Target, leucine rich repeat containing 40 from Bilateria: MKNLGKLRSIVLNCNRFRSFPEVLYHMVSLETIMLGNNQVDGLDPSGLMRLRSLSTLDLSNNDVLKVPPELGLCTSLRCLSLEGNPFRAPRAAIVAKGTDAVMEYLRSRIPA

Starting nanobody: EVQLVESGGGLVQAGGSLRLSCVASGITFGNDLMAWYRQPPGNERDWVATIFGDMTDYADSVKGRFTVSRDNAKNTLYLQMNSLEPEDTATYYCWDVNNDIWGQGTLVTVSS

The predicted pose of the binder on its target:
């Protein structure tokens, strides 16, 4: 049996997803999730933390209303794209500074 | 209009095999992200297998025994289940994740 069947990268750009596809939280070998230009309205940080190899997450141009601060705990992320979403925090200036700035901001907002 | 219909369930002895089918009408699967889930009696729905393009992934409990595949000419998703165990008893559902459409389920009962 060939073991080439493990999904490490999934490209779901330009679809009609209204929520983050929960099946992805089971696929623990994922390294890259591209969900740009969808209608995704939220994230589950505990689900994302199960994806210990996840380094790239594109959620640009979605409908994310609130970015949970616990997303800052997903320390495997190297590239997080959040531009073009309606959330008010982090502000666009922080988003424009890149992934490290966003993750640091989010960690600072986790309740003590 | 748009439907997924599972079939192929039934009663089988432990060690036996079944092949489940999921036929789409009103849509074509194409290269959609598709999954099989199952719901054991009195329990929550559990992830079984995922297929995206030529790539597949499986829950640890079924790996090596179950194979997901599709035949785009027949607009059909398959789950080949070998070496069945009583713990595999469940209602099996297919899910077109791109369109967020679930089938009605097909019952598999594995007796010892």
């Amino acid at each position: 049996m060939k073991n080439l069947g493990k999904l490490r990268s999934i490209v779901l750009n330009c679809n009609r997803f209204r929520s983050f596809p929960e099946v992805l939280y089971h696929m623990v070998s994922l390294e890259t999730i591209m969900l740009g230009n969808n209608q995704v309205d939220g994230l589950d940080p505990s689900g994302l933390m199960r994806l210990r190899s996840l380094s790239t997450l594109d959620l640009s141009n979605n409908d994310v209303l609130k970015v949970p601060p616990e997303l800052g705990l997903c320390t495997s992320l190297r590239c997080l794209s959040l531009e073009g979403n309606p959330f008010r925090a982090p502000r666009a200036a922080i988003v424009a500074k890149g992934t490290d700035a966003v993750m640091e901001y989010l960690r600072s907002r986790i309740p003590a | 209009e748009v439907q997924l219909v599972e079939s192929g369930g039934g009663l089988v002895q432990a060690g036996g095999s079944l092949r489940l089918s999921c036929v789409a009408s009103g849509i074509t699967f194409g290269n959609d992200l598709m999954a099989w889930y199952r719901q054991p009696p009195g329990n929550e729905r559990d992830w079984v297998a995922t297929i995206f393009g030529d790539m597949t992934d499986y829950a640890d409990s079924v790996k090596g025994r179950f194979t997901v595949s599709r035949d785009n000419a027949k607009n059909t998703l398959y789950l080949q289940m070998n070496s069945l165990e009583p713990e595999d008893t469940a209602t099996y559902y297919c899910w077109d994740v791109n369109n967020d459409i679930w089938g009605q389920g097909t019952l598999v009962t594995v007796s010892s």

Numbering runs sequentially along each chain, and every substitution is in the binder. Structures and outcomes are computed predictions, not assay results.

The site combines hydrophobic target residues (Leu7, Ile10, Leu12, Phe17, Pro21, Val23, Met27) with polar ones (Lys6, Asn15, Glu22, His26). Initially, the binder's CDR2 lies along target Gly5 to Leu7 and touches Met27, while CDR3 covers Phe17 and Pro21 to Val23. Each candidate is compared with the parent sequence, the best design so far.

## Candidate 1

With Ala35 to Met, Thr56 to Ile and Trp95 to Asn, the candidate is predicted to bind far worse than the parent sequence. No reliable pose emerges. Removing the CDR3 tryptophan that covers target Glu22 and Val23 is a plausible cause, though untested alone.

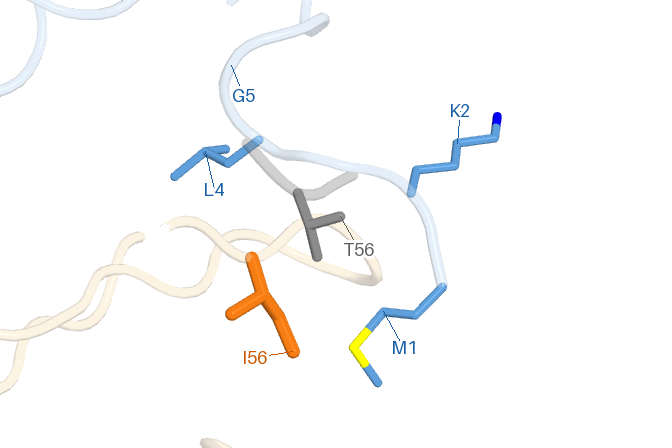
Thr56 to Ile near target Leu4 and Gly5, with the old side chain gray, the new one orange and target residues blue. Only one of the repeated predictions is pictured each time, with dashes for its possible hydrogen bonds; the discussion ignores those that don't recur across predictions.

## Candidate 2

Thr50 to Leu, Thr56 to Asn and Asn98 to Asp versus the parent sequence: much weaker predicted binding. The placement is uncertain, but Asp98 may put an unwelcome charge where Asn98 rests against target Phe17.

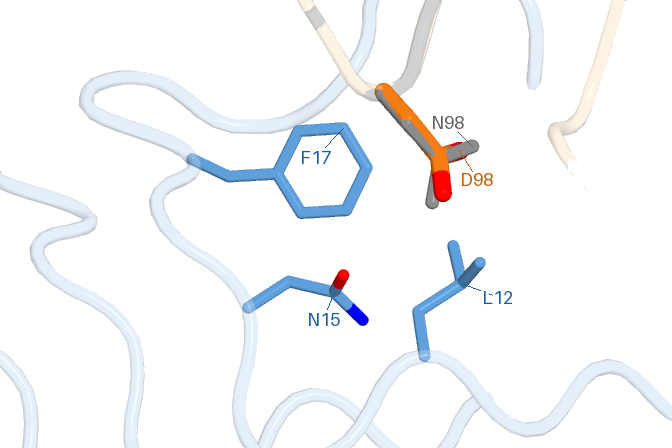
Asn98 to Asp, overlaid on the parent pose, near target Leu12, Asn15 and Phe17.

## Candidate 3

The complex carrying Asn31 to Leu, Phe52 to Ile and Asn98 to Leu is predicted to hold far less tightly. In the parent sequence, Phe52 spans target Leu7, Ile10 and Leu12, which isoleucine may struggle to match. Without a dependable pose, the cause stays open.

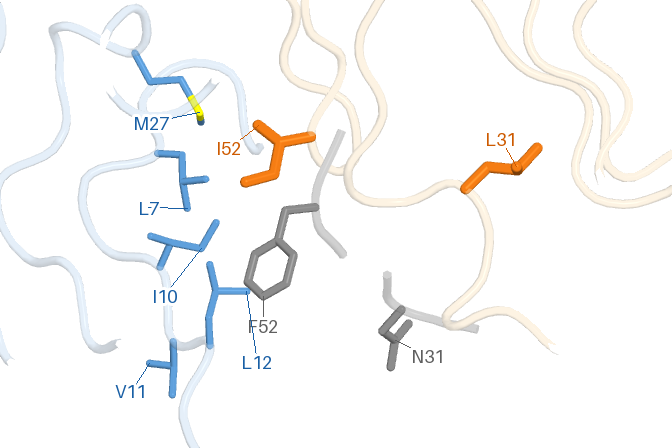
Phe52 to Ile and Asn31 to Leu, with target Leu7, Ile10 and Leu12.

## Candidate 4

Thr50 to Tyr with Phe52 to Leu, both in CDR2, gives a better predicted binder and becomes the parent sequence. Tyr50 keeps target Met27 and adds Val23, while Leu52 trades Ile10 and Leu12 for Met27, retaining Leu7.

The pose shifts, and framework Tyr37 gains a hydrogen bond to the target's Val23 backbone. Binder Thr56 loses its backbone bond to Gly5, and Asp57 its salt bridge to Lys6, although binder Lys63 also leaves that like-charged lysine. Fuller hydrophobic packing probably helps outweigh the losses.

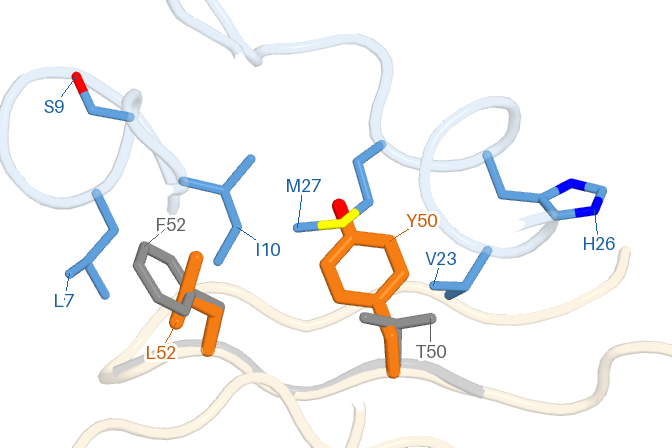
Phe52 to Leu and Thr50 to Tyr, with the old binder overlaid on the new pose, near target Leu7, Val23 and Met27.

## Candidate 5

Gly53 to Tyr, Asn98 to Gln and Asp100 to Asn versus the parent sequence: stronger predicted binding, so all three carry forward. Tyr53 lies against target Lys6 and Leu7, where glycine only grazes Leu7. The longer Gln98 exchanges contact with target Leu12 for a hydrogen bond to the Val11 backbone. Asn100 stays on target Phe17, now without a charge. Any of these could contribute.

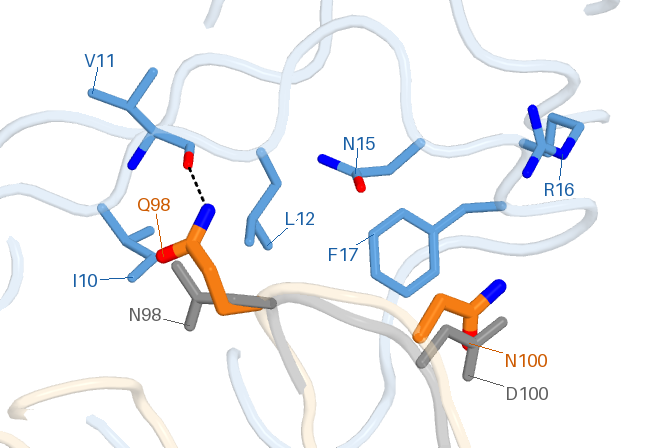
Asn98 to Gln and Asp100 to Asn, near target Val11, Leu12 and Phe17.

## Candidate 6

The complex with Tyr50 to Phe, Leu52 to Ser and Gln98 to Asp is predicted to be much less tight. The nanobody docks differently: Phe50 leaves target Met27 for Leu12, Phe17 and Pro21, and Asp98 bonds to the Lys6 backbone instead of Val11. Small, polar Ser52 gives up target Leu7 and Met27, perhaps removing an anchor.

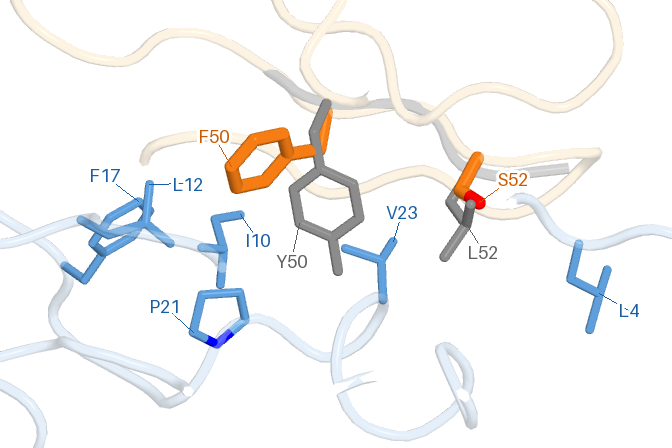
Tyr50 to Phe and Leu52 to Ser, with the old binder overlaid on the new pose, near target Leu4, Phe17 and Val23.

## Candidate 7

Tyr50 to Arg, Leu52 to Ser and Asp57 to Phe make a far poorer predicted binder. No trustworthy pose results. Charged and polar side chains likely suit target Leu7, Val23 and Met27 less well than the tyrosine and leucine they replace.

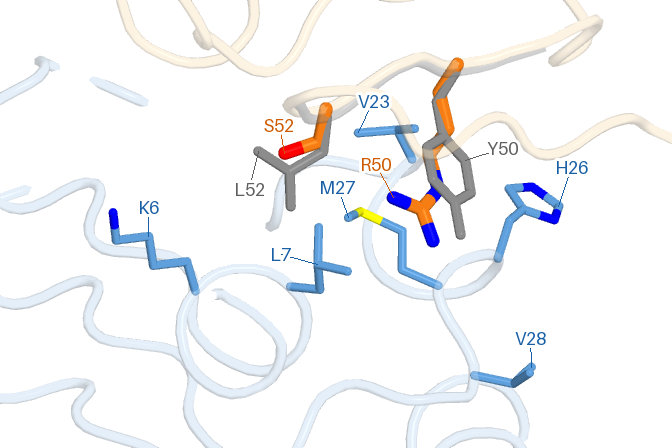
Tyr50 to Arg and Leu52 to Ser, overlaid on the parent pose, near target Leu7, Val23 and Met27.

## Candidate 8

Phe29 to Ile, Met55 to Glu and Thr56 to Ala versus the parent sequence: stronger predicted binding, making this the new parent sequence. Glu55 touches target Leu7 as methionine does, and positions 29 and 56 have no consistent contact before or after. These contacts do not explain the gain.

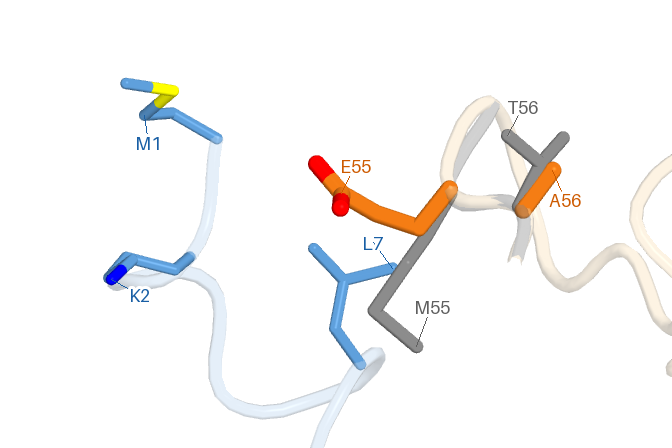
Met55 to Glu and Thr56 to Ala, near target Met1, Lys2 and Leu7.

## Candidate 9

The complex with Tyr50 to Met, Leu52 to Tyr and Gln98 to Phe is expected to bind far less tightly. Met50 preserves contact with target Val23 and Met27, but Tyr52 and neighboring Tyr53 both lose their hold. Phe98 also forfeits the glutamine's hydrogen bonds to target Val11 and Asn15, so both loops appear to suffer.

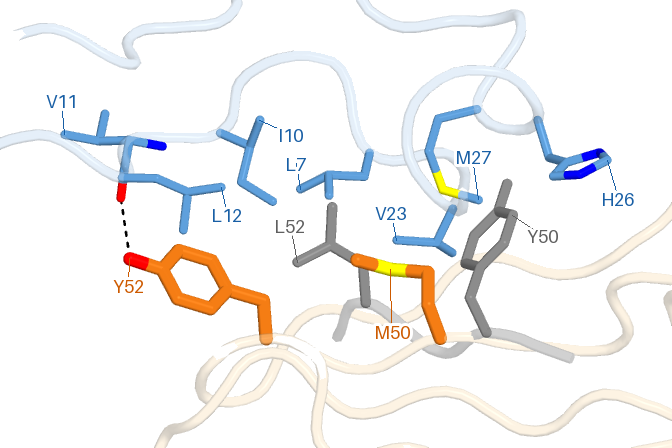
Tyr50 to Met and Leu52 to Tyr, near target Leu7, Val23 and Met27.

## Candidate 10

Tyr50 to Met, Gln98 to Asp and Asn100 to Trp yield a much worse predicted binder, with no settled pose. In the parent sequence, the Gln98 and Asn100 amides bond to the target backbone at Val11 and Asn15. Aspartate cannot ordinarily donate such a bond, and tryptophan may be too bulky.

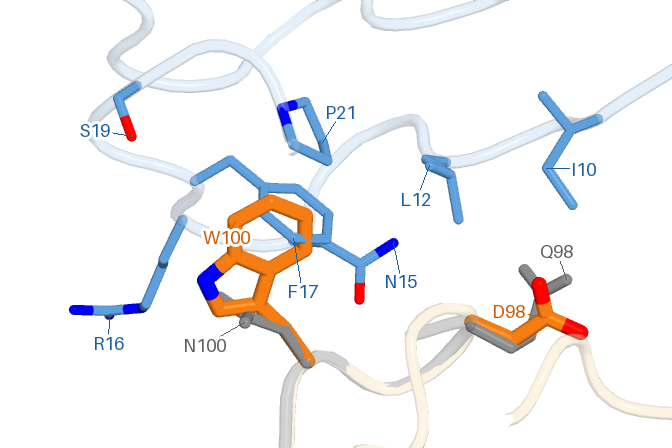
Gln98 to Asp and Asn100 to Trp, overlaid on the parent pose, near target Asn15 and Phe17.

## Candidate 11

Tyr50 to Leu and Asn100 to Gln versus the parent sequence: far weaker predicted binding. Leu50 still meets target Val23 and Met27, but binder Tyr37 loses Val23 and Leu52 loses Met27. Gln100 keeps target Phe17 without the Asn15 backbone bond. Exact size and shape seem to matter, even with similar chemistry.

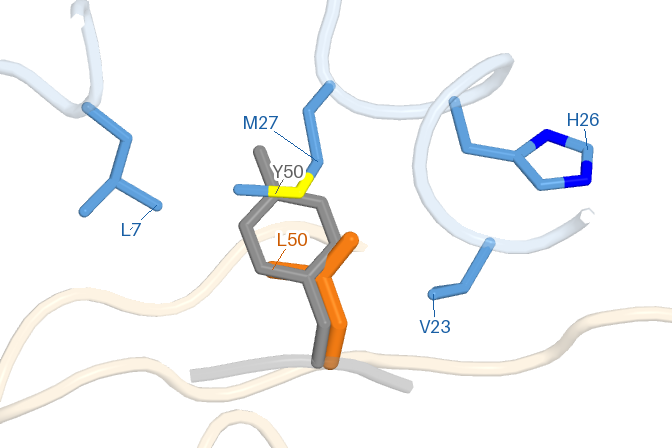
Tyr50 to Leu, near target Val23, His26 and Met27.

## Candidate 12

The complex with Tyr50 to Thr, Tyr53 to Gly and Glu55 to Met, all reversions, is predicted to hold much less tightly. CDR2 shifts toward target Met1, Lys2 and Leu4. Thr50 loses target Met27, Gly53 loses Lys6 and Leu7, and binder Tyr37 no longer bonds to Glu22. The two tyrosines may help fix the pose.

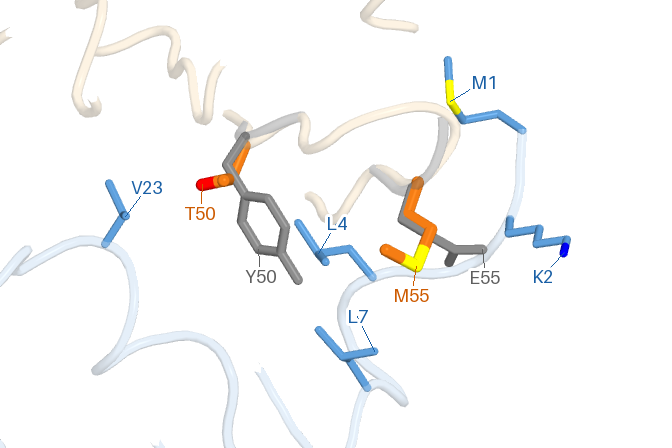
Glu55 to Met and Tyr50 to Thr, with the old binder overlaid on the new pose, near target Lys2, Leu4 and Val23.

## Candidate 13

Leu52 to Ile with Asn99 to Tyr gives a worse predicted binder. Ile52 keeps target Leu7 but misses Met27, possibly because it branches closer to the backbone, and Tyr99 finds no lasting partner. Binder Glu55 replaces Tyr53 against target Lys6 and bonds to the Leu7 backbone, apparently without compensating.

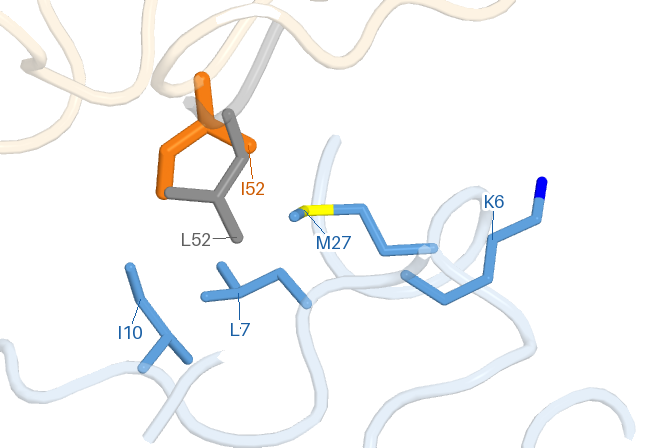
Leu52 to Ile, near target Lys6, Leu7 and Met27.

## Candidate 14

Tyr53 to Arg and Asn100 to Tyr versus the parent sequence: much weaker predicted binding. Arg53 retains target Leu7 but loses Lys6, whose charge may repel it. Tyr100 keeps target Phe17 and adds packing and a main-chain hydrogen bond with Arg16, but drops the Asn15 bond.

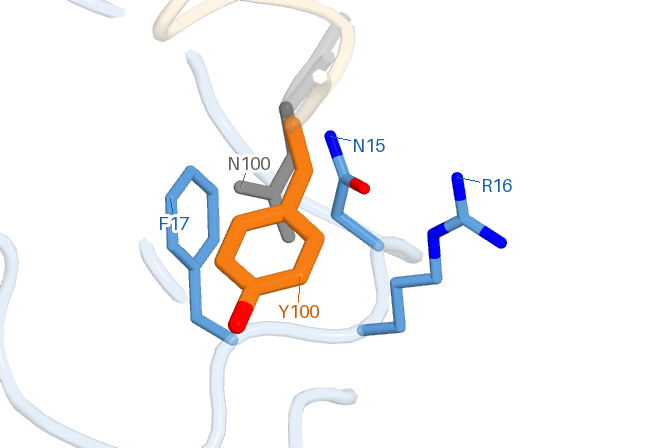
Asn100 to Tyr, near target Asn15, Arg16 and Phe17.

## Candidate 15

The complex with Leu33 to Phe, Trp95 to Phe and Val97 to Pro is predicted to be far looser, and its geometry is uncertain. The substitutions reshape CDR1 contacts with target Ile10 and Met27 and CDR3 contacts with Pro21 and Val23. Proline may also distort CDR3.

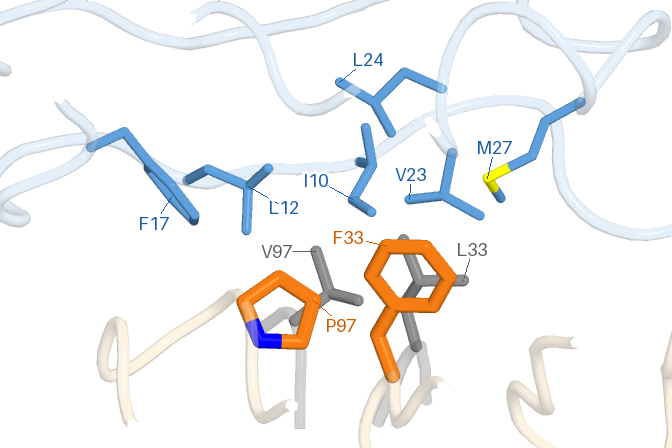
Leu33 to Phe and Val97 to Pro, overlaid near target Ile10, Val23 and Met27.

## Candidate 16

Tyr50 to Ile, Val97 to Met and Asn100 to Ile make a much poorer predicted binder, lacking a credible pose. Two side chains touching target Val23 change shape, and isoleucine cannot reproduce the Asn100 side chain's hydrogen bond to target Asn15. Either could contribute.

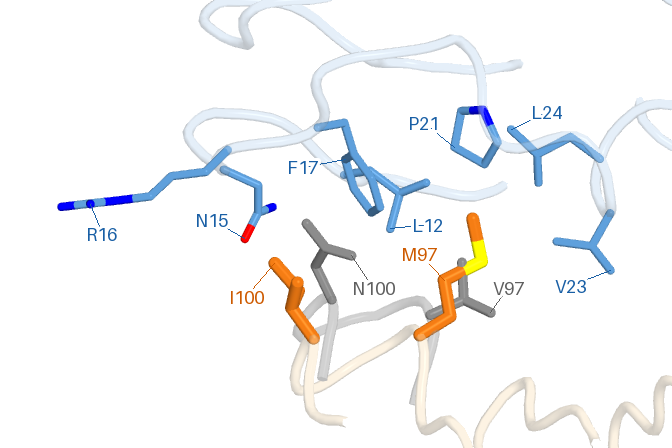
Val97 to Met and Asn100 to Ile, overlaid on the parent pose, near target Asn15, Phe17 and Val23.

## The resulting design

Candidate 8 is the best overall, combining its substitutions with those of candidates 4 and 5. Its interface is confidently modelled, and it is predicted to bind far better than the starting nanobody.

Final sequence: EVQLVESGGGLVQAGGSLRLSCVASGITIGNDLMAWYRQPPGNERDWVAYILYDEADYADSVKGRFTVSRDNAKNTLYLQMNSLEPEDTATYYCWDVQNNIWGQGTLVTVSS

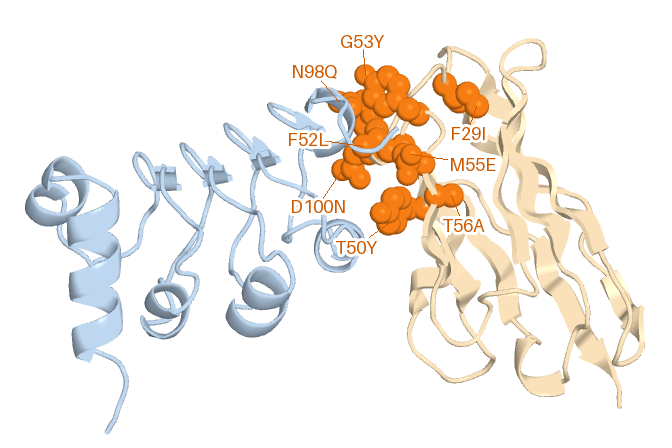
The final complex, with the target pale blue, the binder pale orange and side chains that differ from the start as orange spheres.

The predictions favor closely fitted aromatic and aliphatic side chains over the target's hydrophobic patch. Binder Tyr50 covers Val23 and Met27, Leu52 bridges Leu7 and Met27, and Tyr53 covers Lys6 and Leu7. Around them, binder Leu33 meets Ile10 and Met27, Trp95 and Val97 meet Val23, Trp47 meets His26, and Tyr37 bonds to Glu22 and the Val23 backbone. In CDR3, they favor neutral amides, Gln98 and Asn100, reaching the target backbone at Val11 and Asn15.

They disfavor designs that replace Tyr50, Leu52 or Trp95, put arginine beside target Lys6, or swap the two CDR3 amides for acidic or hydrophobic side chains. Because no substitution is tried alone, these preferences remain inferences from combinations.